A tryptophan, the only one in its patch of helices, marks the site studied here on an ECF-subfamily RNA polymerase sigma-70 factor from Flammeovirgaceae. The binder is a nanobody, and residues are numbered sequentially along each chain. All structures and binding outcomes here come from a prediction model; none is measured in an assay.

Target: MINEALLDNFLKGDHYAFRIVFEAYSPRVYGMCYGYFKSREDSEELVQDIFVKLWKYRANIDVTRGVEAYLFRMTKNEIINKIRKSELQTVGYSNVESQLYQEENPEEITDFKFKSEKVKTLIEELPEKSKAVFIARRMENKSNKEVAEEFGLSIKTVENHMTRALSFLRKRMVEEDIMIWIVIWCCSQDFFKNL

Starting nanobody: QVKLQQSGGGLVQPGGSLRLSCAASESFTGLNLMGWYRQAPGNQRELVATIFNNGAIYYADSVKGRFTISRDNAKNTVYLQMNNLEPGDTAVYYCNLYLFYIHRPNEEYWGQGTQVTVSS

In silico complex, binder last:
Amino acid sequence: MINEALLDNFLKGDHYAFRIVFEAYSPRVYGMCYGYFKSREDSEELVQDIFVKLWKYRANIDVTRGVEAYLFRMTKNEIINKIRKSELQTVGYSNVESQLYQEENPEEITDFKFKSEKVKTLIEELPEKSKAVFIARRMENKSNKEVAEEFGLSIKTVENHMTRALSFLRKRMVEEDIMIWIVIWCCSQDFFKNL
Amino acid sequence: QVKLQQSGGGLVQPGGSLRLSCAASESFTGLNLMGWYRQAPGNQRELVATIFNNGAIYYADSVKGRFTISRDNAKNTVYLQMNNLEPGDTAVYYCNLYLFYIHRPNEEYWGQGTQVTVSS
Repeated sequence: MINEALLDNFLKGDHYAFRIVFEAYSPRVYGMCYGYFKSREDSEELVQDIFVKLWKYRANIDVTRGVEAYLFRMTKNEIINKIRKSELQTVGYSNVESQLYQEENPEEITDFKFKSEKVKTLIEELPEKSKAVFIARRMENKSNKEVAEEFGLSIKTVENHMTRALSFLRKRMVEEDIMIWIVIWCCSQDFFKNL
Repeated sequence: QVKLQQSGGGLVQPGGSLRLSCAASESFTGLNLMGWYRQAPGNQRELVATIFNNGAIYYADSVKGRFTISRDNAKNTVYLQMNNLEPGDTAVYYCNLYLFYIHRPNEEYWGQGTQVTVSS
């Protein structure tokens, strides 16, 4: 799809190469953003910001890993950054935001994959009812009302299952931003696979 | 349907200056690229300069340092300031707009063309 010559032209600032890269990958990037934000407008805005950053930082792309790997990692980082601002309600900037504009290294890639797989494993360890509710809410993107109707539960009971599932994951992950890793897991499973 | 209305151009002596303008009939919220191409008689249309709505710019090597592209997003207008003009710059100049879409084919629009003549 993206050949070596096109990648070379993209790295040199060729605007035609940018058009092709955008056409090839923007639906996948959109699917990742939409999987969490459930807003066409917010997702489209984030896609544009991501591709502008890809263009701006094109010199940092590791040619051995290619533009696709770099783009998807950048996308995950931008999703994480937006979630942190929303969930934590903080105005301050963290070291995480400064790292989003840096080239990734092998240790960060390995840690990222390890944490993502750990969240997957912990989700599998949830009590069976809570796991089913959690998957329906986060992977299948159903509302609390939809899940309540499907499982024959009250909306409050669905909310309680979600709260307990998140508490379970936070206790076992020891990560302050477990929600970020849940979103990454959902994006990689739900919308990325369907693109 | 988007329309691109060009203005400016004309006849100028070598070393002179001209400014081209191109106004789009509509505003755009998504990522878009405006720019200028030119075509001399007997030649293929060639890229001169482009500018994204976020301000990122590209120039062809033949015009670097002599031409300046800018845009006013509030007016949906792109400008090309052409300085130190040479006879080789003689061509019809076309405004171009490229709209990036995620879920449907991208769209491309062209202006009507503006003659620039640099007479020796």

At the start, the nanobody's Leu31 lies against target Phe22 and Gln48, while its Leu33, Tyr37 and Leu47 gather around target His15. Its CDR3 runs from target Phe18 and Arg19 to Tyr30. Each mutant is built on, and compared with, the incumbent, the best design so far.

## Mutant 1: H103F/N106S

The H103F/N106S change is predicted to help binding. In CDR3, His103 meets only target Tyr30, whereas the more hydrophobic Phe103 also reaches Pro27, Ile180 and Val183. Asn106 grazes target Glu23; Ser106 hydrogen-bonds to it and makes backbone hydrogen bonds with Arg19 and Glu23. Either mutation may offset the lost salt bridge from binder Glu108 to target Arg19. Both carry forward.

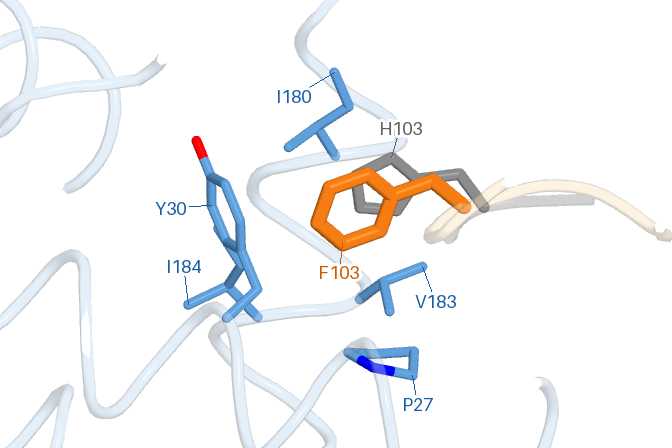
H103F beside target Pro27, Tyr30, Ile180 and Val183, with the old binder laid onto the new pose; the old side chain is gray, the new one orange and target residues blue. Each close-up shows one of several predicted models, with close polar atoms joined by dashes; the description keeps to bonds found in a majority of the models.

## Mutant 2: L31T/T50H

For L31T/T50H, predicted binding shows a large loss relative to the incumbent. CDR1's Leu31 rests on target Phe18, Phe22 and Gln48, a surface the shorter threonine hardly reaches. In CDR2, His50 keeps Thr50's packing on target His15 but loses the hydrogen bond. Either loss could contribute.

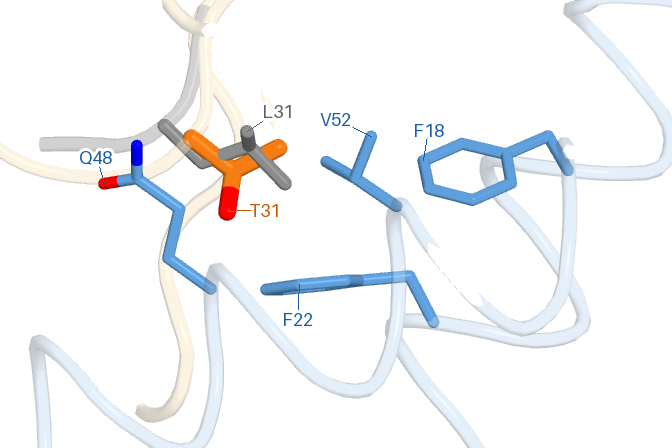
L31T with target Phe18, Phe22, Gln48 and Val52.

## Mutant 3: L31D/Y101F

Under L31D/Y101F, modelled affinity moves sharply downward. No reliable pose emerges, so the new contacts are unknown. CDR3's Tyr101 only brushes the target, making a charge in place of Leu31, beside aromatic rings, the likelier cause.

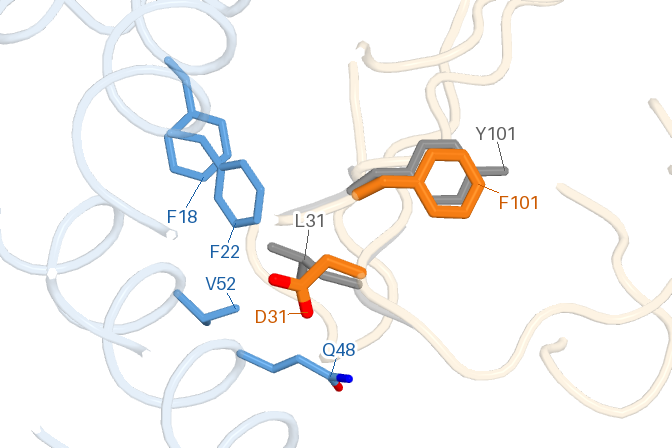
The L31D/Y101F mutant with target Phe18, Phe22, Gln48 and Val52.

## Mutant 4: G30I/L33A/I102T

G30I/L33A/I102T is predicted to be strongly detrimental to binding. CDR3's Ile102 spans target Phe22, Ser26, Pro27, Tyr30, Glu44 and Val47; threonine retains just Ser26 and Tyr30. In CDR1, Ala33 gives up Leu33's packing on target His15, and Ile30 is as peripheral as the glycine. New hydrogen bonds elsewhere apparently cannot replace the lost nonpolar contact.

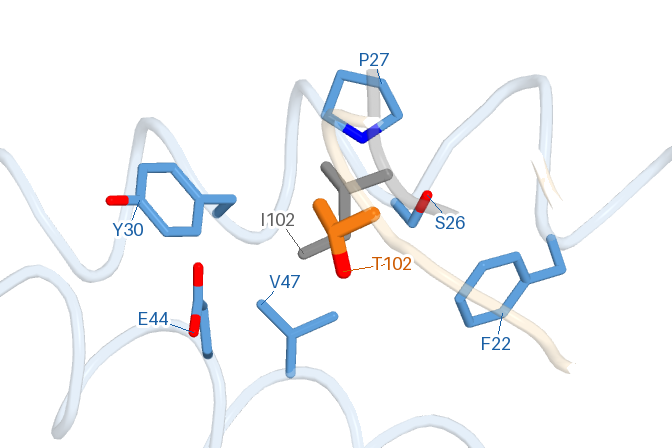
I102T with target Phe22, Ser26, Pro27, Tyr30, Glu44 and Val47.

## Mutant 5: L33H/I102F

With L33H/I102F, the nanobody is expected to bind far more loosely. The model cannot place it with confidence. Phenylalanine may be too bulky for Ile102's niche, or histidine may be a poor substitute for Leu33 against target His15.

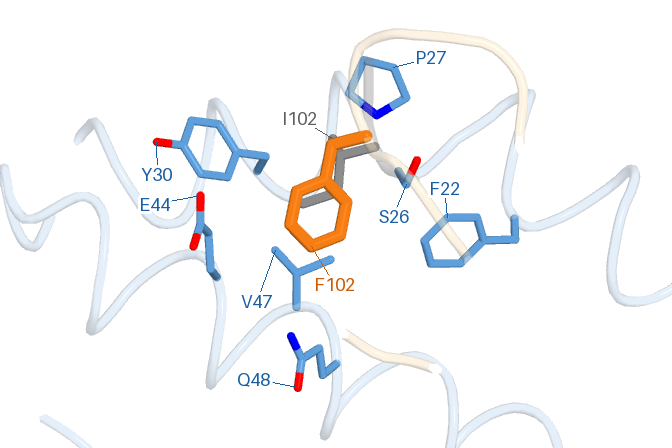
I102F with target Phe22, Ser26, Pro27, Tyr30, Glu44 and Val47.

## Mutant 6: L31H/L33Q/Y98H

The L31H/L33Q/Y98H change hurts predicted binding badly. His31 keeps target Phe22 and Gln48 but lets go of Phe18. Gln33 adds a hydrogen bond to target His15, and CDR3's His98 lies on Arg19 as the tyrosine does. These modest shifts hardly explain so large a drop, though replacing both leucines with polar residues may be costly.

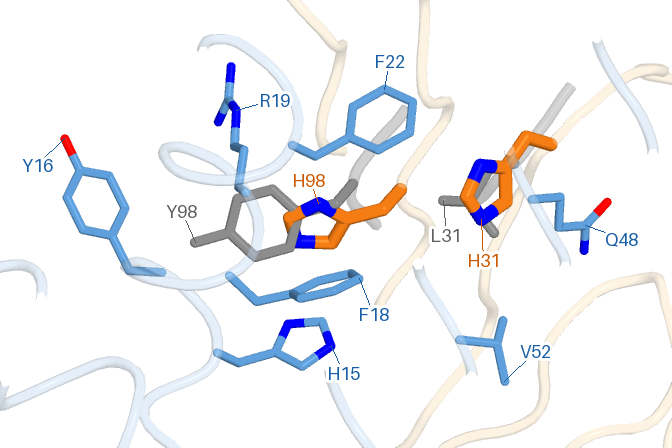
L31H and Y98H with target His15, Phe18, Arg19, Phe22 and Gln48.

## Mutant 7: L31T/Y58M

For L31T/Y58M, the computed result is a loss in binding. Thr31 again withdraws from the target's phenylalanines. In CDR2, Met58 preserves the tyrosine's contact with target Trp55 and adds Gly13, which suggests that position 31 is responsible.

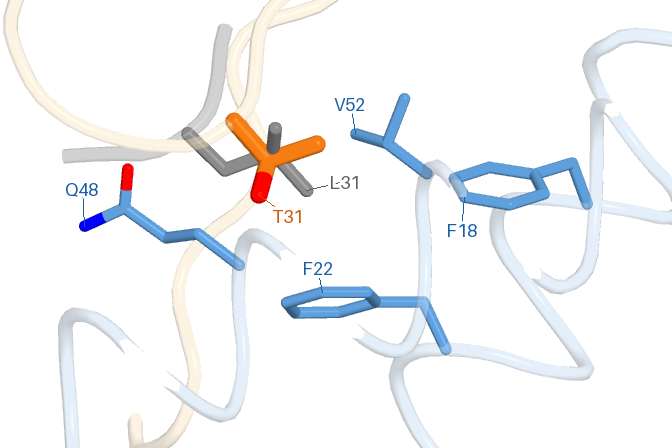
L31T with target Phe18, Phe22, Gln48 and Val52.

## Mutant 8: N54M/I102Q/F103K

Under N54M/I102Q/F103K, predicted affinity falls steeply. Gln102 hydrogen-bonds to the backbone of target Glu44 but abandons Phe22, Ser26, Pro27 and Tyr30. Lys103 hydrogen-bonds to Tyr30 and loses the rest of Phe103's contacts. CDR2's Met54 sits on target Val52, like the asparagine. Trading hydrophobic coverage for hydrogen bonds seems a poor exchange here.

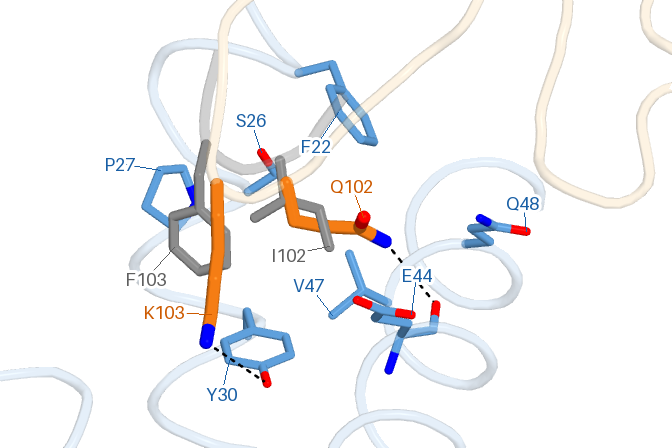
I102Q and F103K with target Phe22, Pro27, Tyr30, Glu44 and Val47.

## Mutant 9: Y98N/Y101G/S106N

Y98N/Y101G/S106N is likely, by the model, to be detrimental to binding. Asn98 loses the tyrosine's packing on target Arg19, and Gly101 remains marginal. Asn106 bonds to the Arg19 backbone but lacks serine's hydrogen bonds to target Glu23. This is consistent with Ser106 being useful, without isolating it.

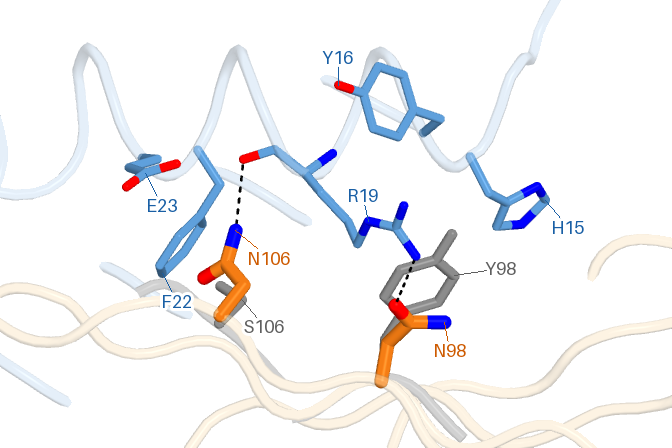
S106N and Y98N with target His15, Arg19, Phe22 and Glu23.

## Mutant 10: T50S/A56V

With T50S/A56V, the nanobody is predicted to bind more tightly. Ser50 keeps the hydrogen bond to target His15, with less packing. Also in CDR2, Ala56 scarcely reaches target Val52, while the larger Val56 settles against it. That nonpolar contact is a plausible source of the gain, and both mutations join the incumbent.

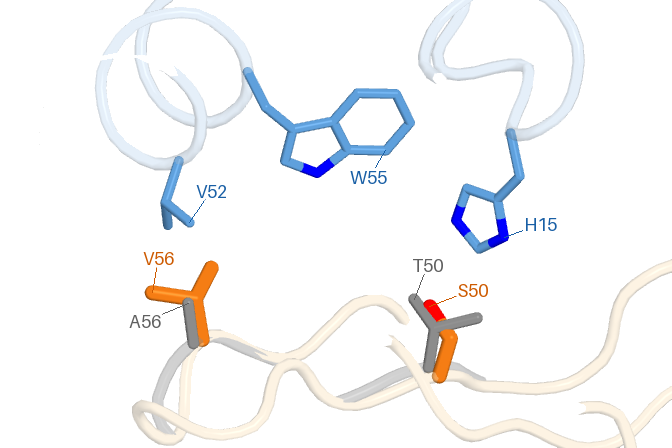
T50S and A56V with target His15, Val52 and Trp55.

## Mutant 11: I102L/P105K

The I102L/P105K change hurts modelled binding. Leucine matches isoleucine in size but branches differently, and it misses target Phe22 and Pro27. Lys105, like the proline, stays at the fringe near target Glu23. Shape may matter at position 102, though removing proline could also loosen CDR3.

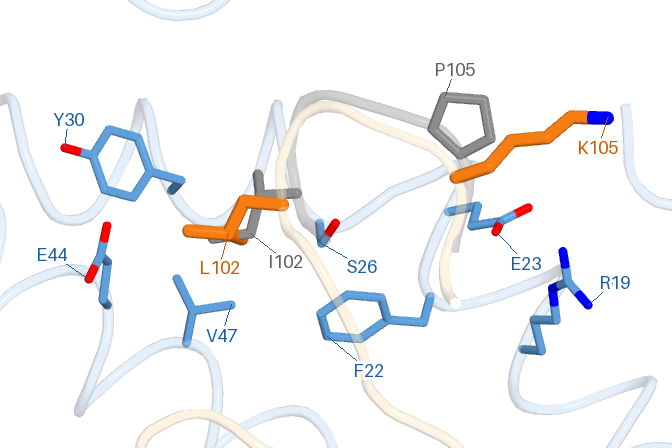
I102L and P105K with target Arg19, Phe22, Glu23, Tyr30 and Val47.

## Mutant 12: N54M/F100W

For N54M/F100W, predicted binding ends far below the incumbent's. CDR3's Trp100 touches target Phe18, Arg19 and Phe22, just as Phe100 does, and Met54 extends from target Val52 to Gln48 and Asp49. The contacts do not account for the loss; crowding by either larger side chain is possible.

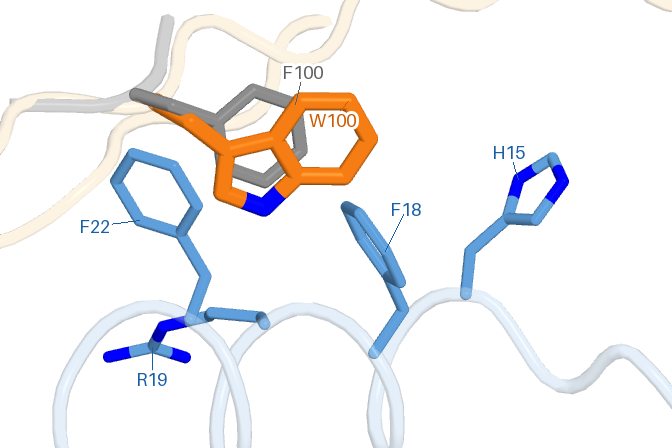
F100W with target His15, Phe18, Arg19 and Phe22.

## Mutant 13: Y101N/F103I/S106R

Under Y101N/F103I/S106R, computed affinity drops a long way. Ile103 leaves target Pro27 and Tyr30, Arg106 lies against Glu23 without serine's hydrogen bonds, and Asn101 stays peripheral. The pose also shifts, taking binder Leu31 off target Phe18 and Phe22, so the damage appears to spread beyond CDR3.

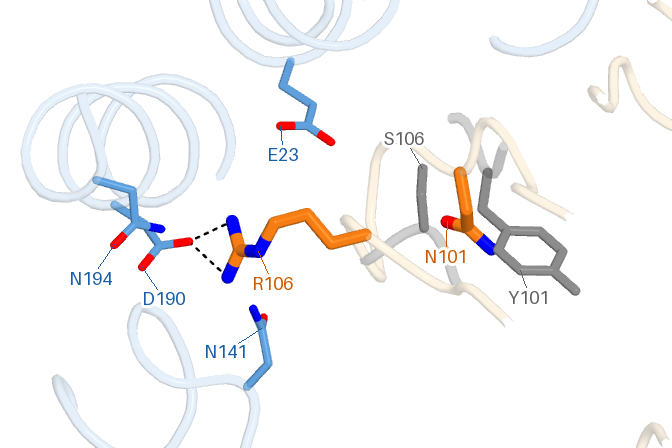
S106R and Y101N with target Glu23, Asn141, Asp190 and Asn194, the old binder laid onto the new pose.

## Mutant 14: G30L/L31D/S50E

G30L/L31D/S50E is expected to be highly detrimental to binding. As with the earlier Asp31 mutant, no dependable pose is found. The aspartate is again suspect, but so are glutamate replacing the small serine beside target His15 and leucine replacing a flexible glycine.

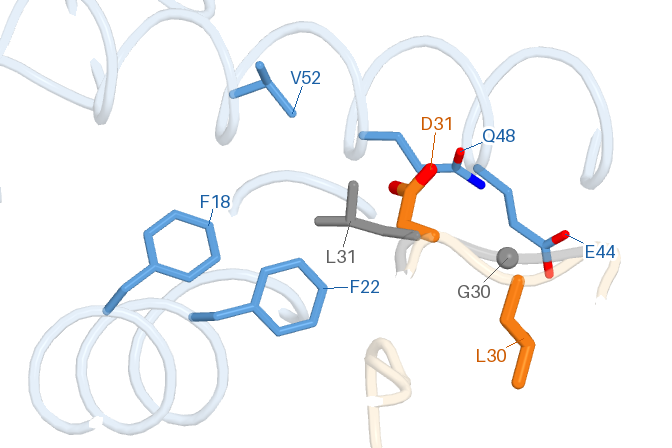
L31D and G30L with target Phe18, Phe22, Glu44 and Gln48, the mutant laid onto the earlier design's pose.

## Mutant 15: Y98D/F103R

With Y98D/F103R, the model has the nanobody binding more loosely. Asp98 gives up the tyrosine's packing on target His15 and Arg19, and forms no salt bridge in return. Arg103 holds target Tyr30 but not Pro27. Binder Glu108 regains its salt bridge to Arg19, apparently too little to make up for the lost packing.

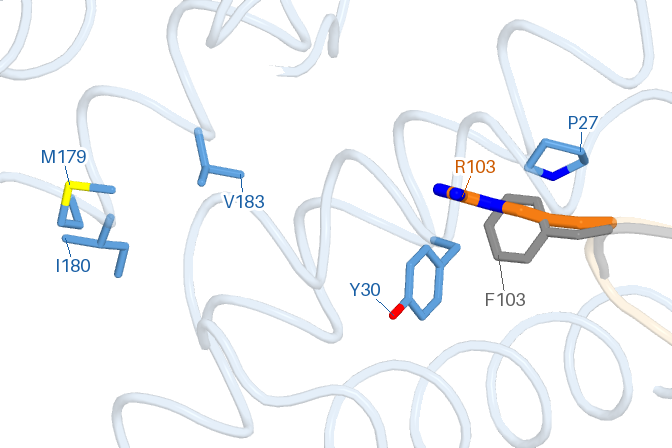
F103R with target Pro27, Tyr30, Ile180 and Val183.

## Mutant 16: N53H/Y58E/Y98K

The N53H/Y58E/Y98K change helps predicted binding. In the incumbent, binder Tyr58 only skims target Arg58. Glu58 forms a salt bridge with that arginine, and both packs against and hydrogen-bonds to target Trp55. CDR2's His53 is marginal, like the asparagine; Lys98 keeps target His15 but releases Arg19; and Ser50 loses its hydrogen bond. Charge pairing at position 58 is the most plausible gain, though it is not tested alone. All three mutations are kept.

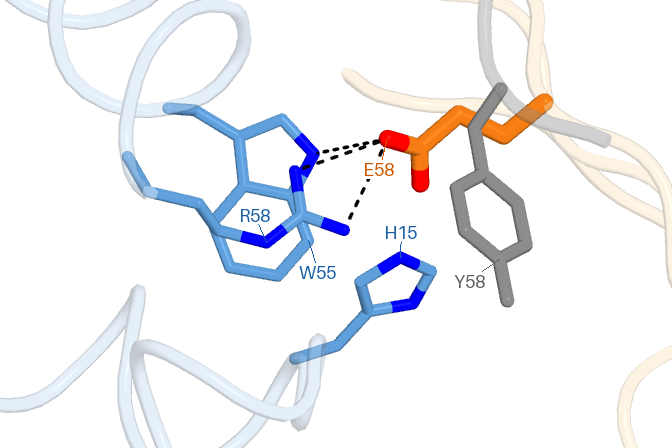
Y58E with target His15, Trp55 and Arg58.

## What the target asks for

Mutant 16 is the best design overall, carrying T50S/N53H/A56V/Y58E/Y98K/H103F/N106S. Its modelled interface is confident, and it is predicted to bind far better than the start.

Final nanobody: QVKLQQSGGGLVQPGGSLRLSCAASESFTGLNLMGWYRQAPGNQRELVASIFHNGVIEYADSVKGRFTISRDNAKNTVYLQMNNLEPGDTAVYYCNLKLFYIFRPSEEYWGQGTQVTVSS

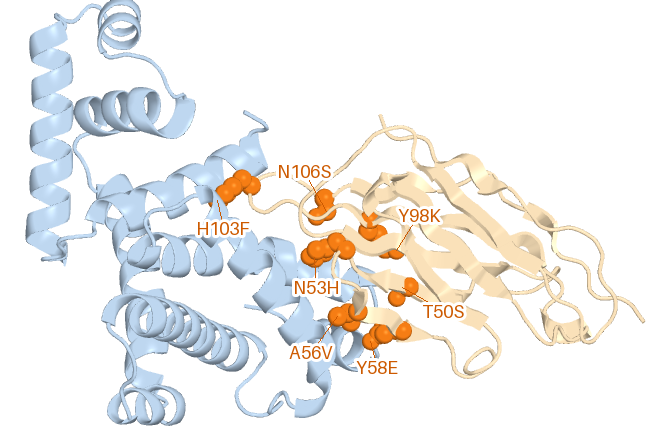
The whole final complex, target pale blue and binder pale orange, with side chains that differ from the start as orange spheres.

The predictions favor a hydrophobic center: binder Leu31 and Phe100 on target Phe18 and Phe22, Ile102 reaching from Phe22 to Tyr30 and Val47, and Phe103 over Pro27 and Tyr30. Binder Phe52 and Val56 cover target Val52, while Leu33, Tyr37 and Leu47 surround target His15. At the edges, the predictions favor matched polar groups: a small hydroxyl at binder position 106 for target Glu23, and a carboxylate at binder position 58 for target Trp55 and Arg58.

They disfavor polar or charged replacements at binder positions 31, 102 and 103, even those that add hydrogen bonds. Mutants that replace Leu33, enlarge Phe100 or reshape Ile102 also fare worse. Because every mutant combines mutations, these preferences remain inferences.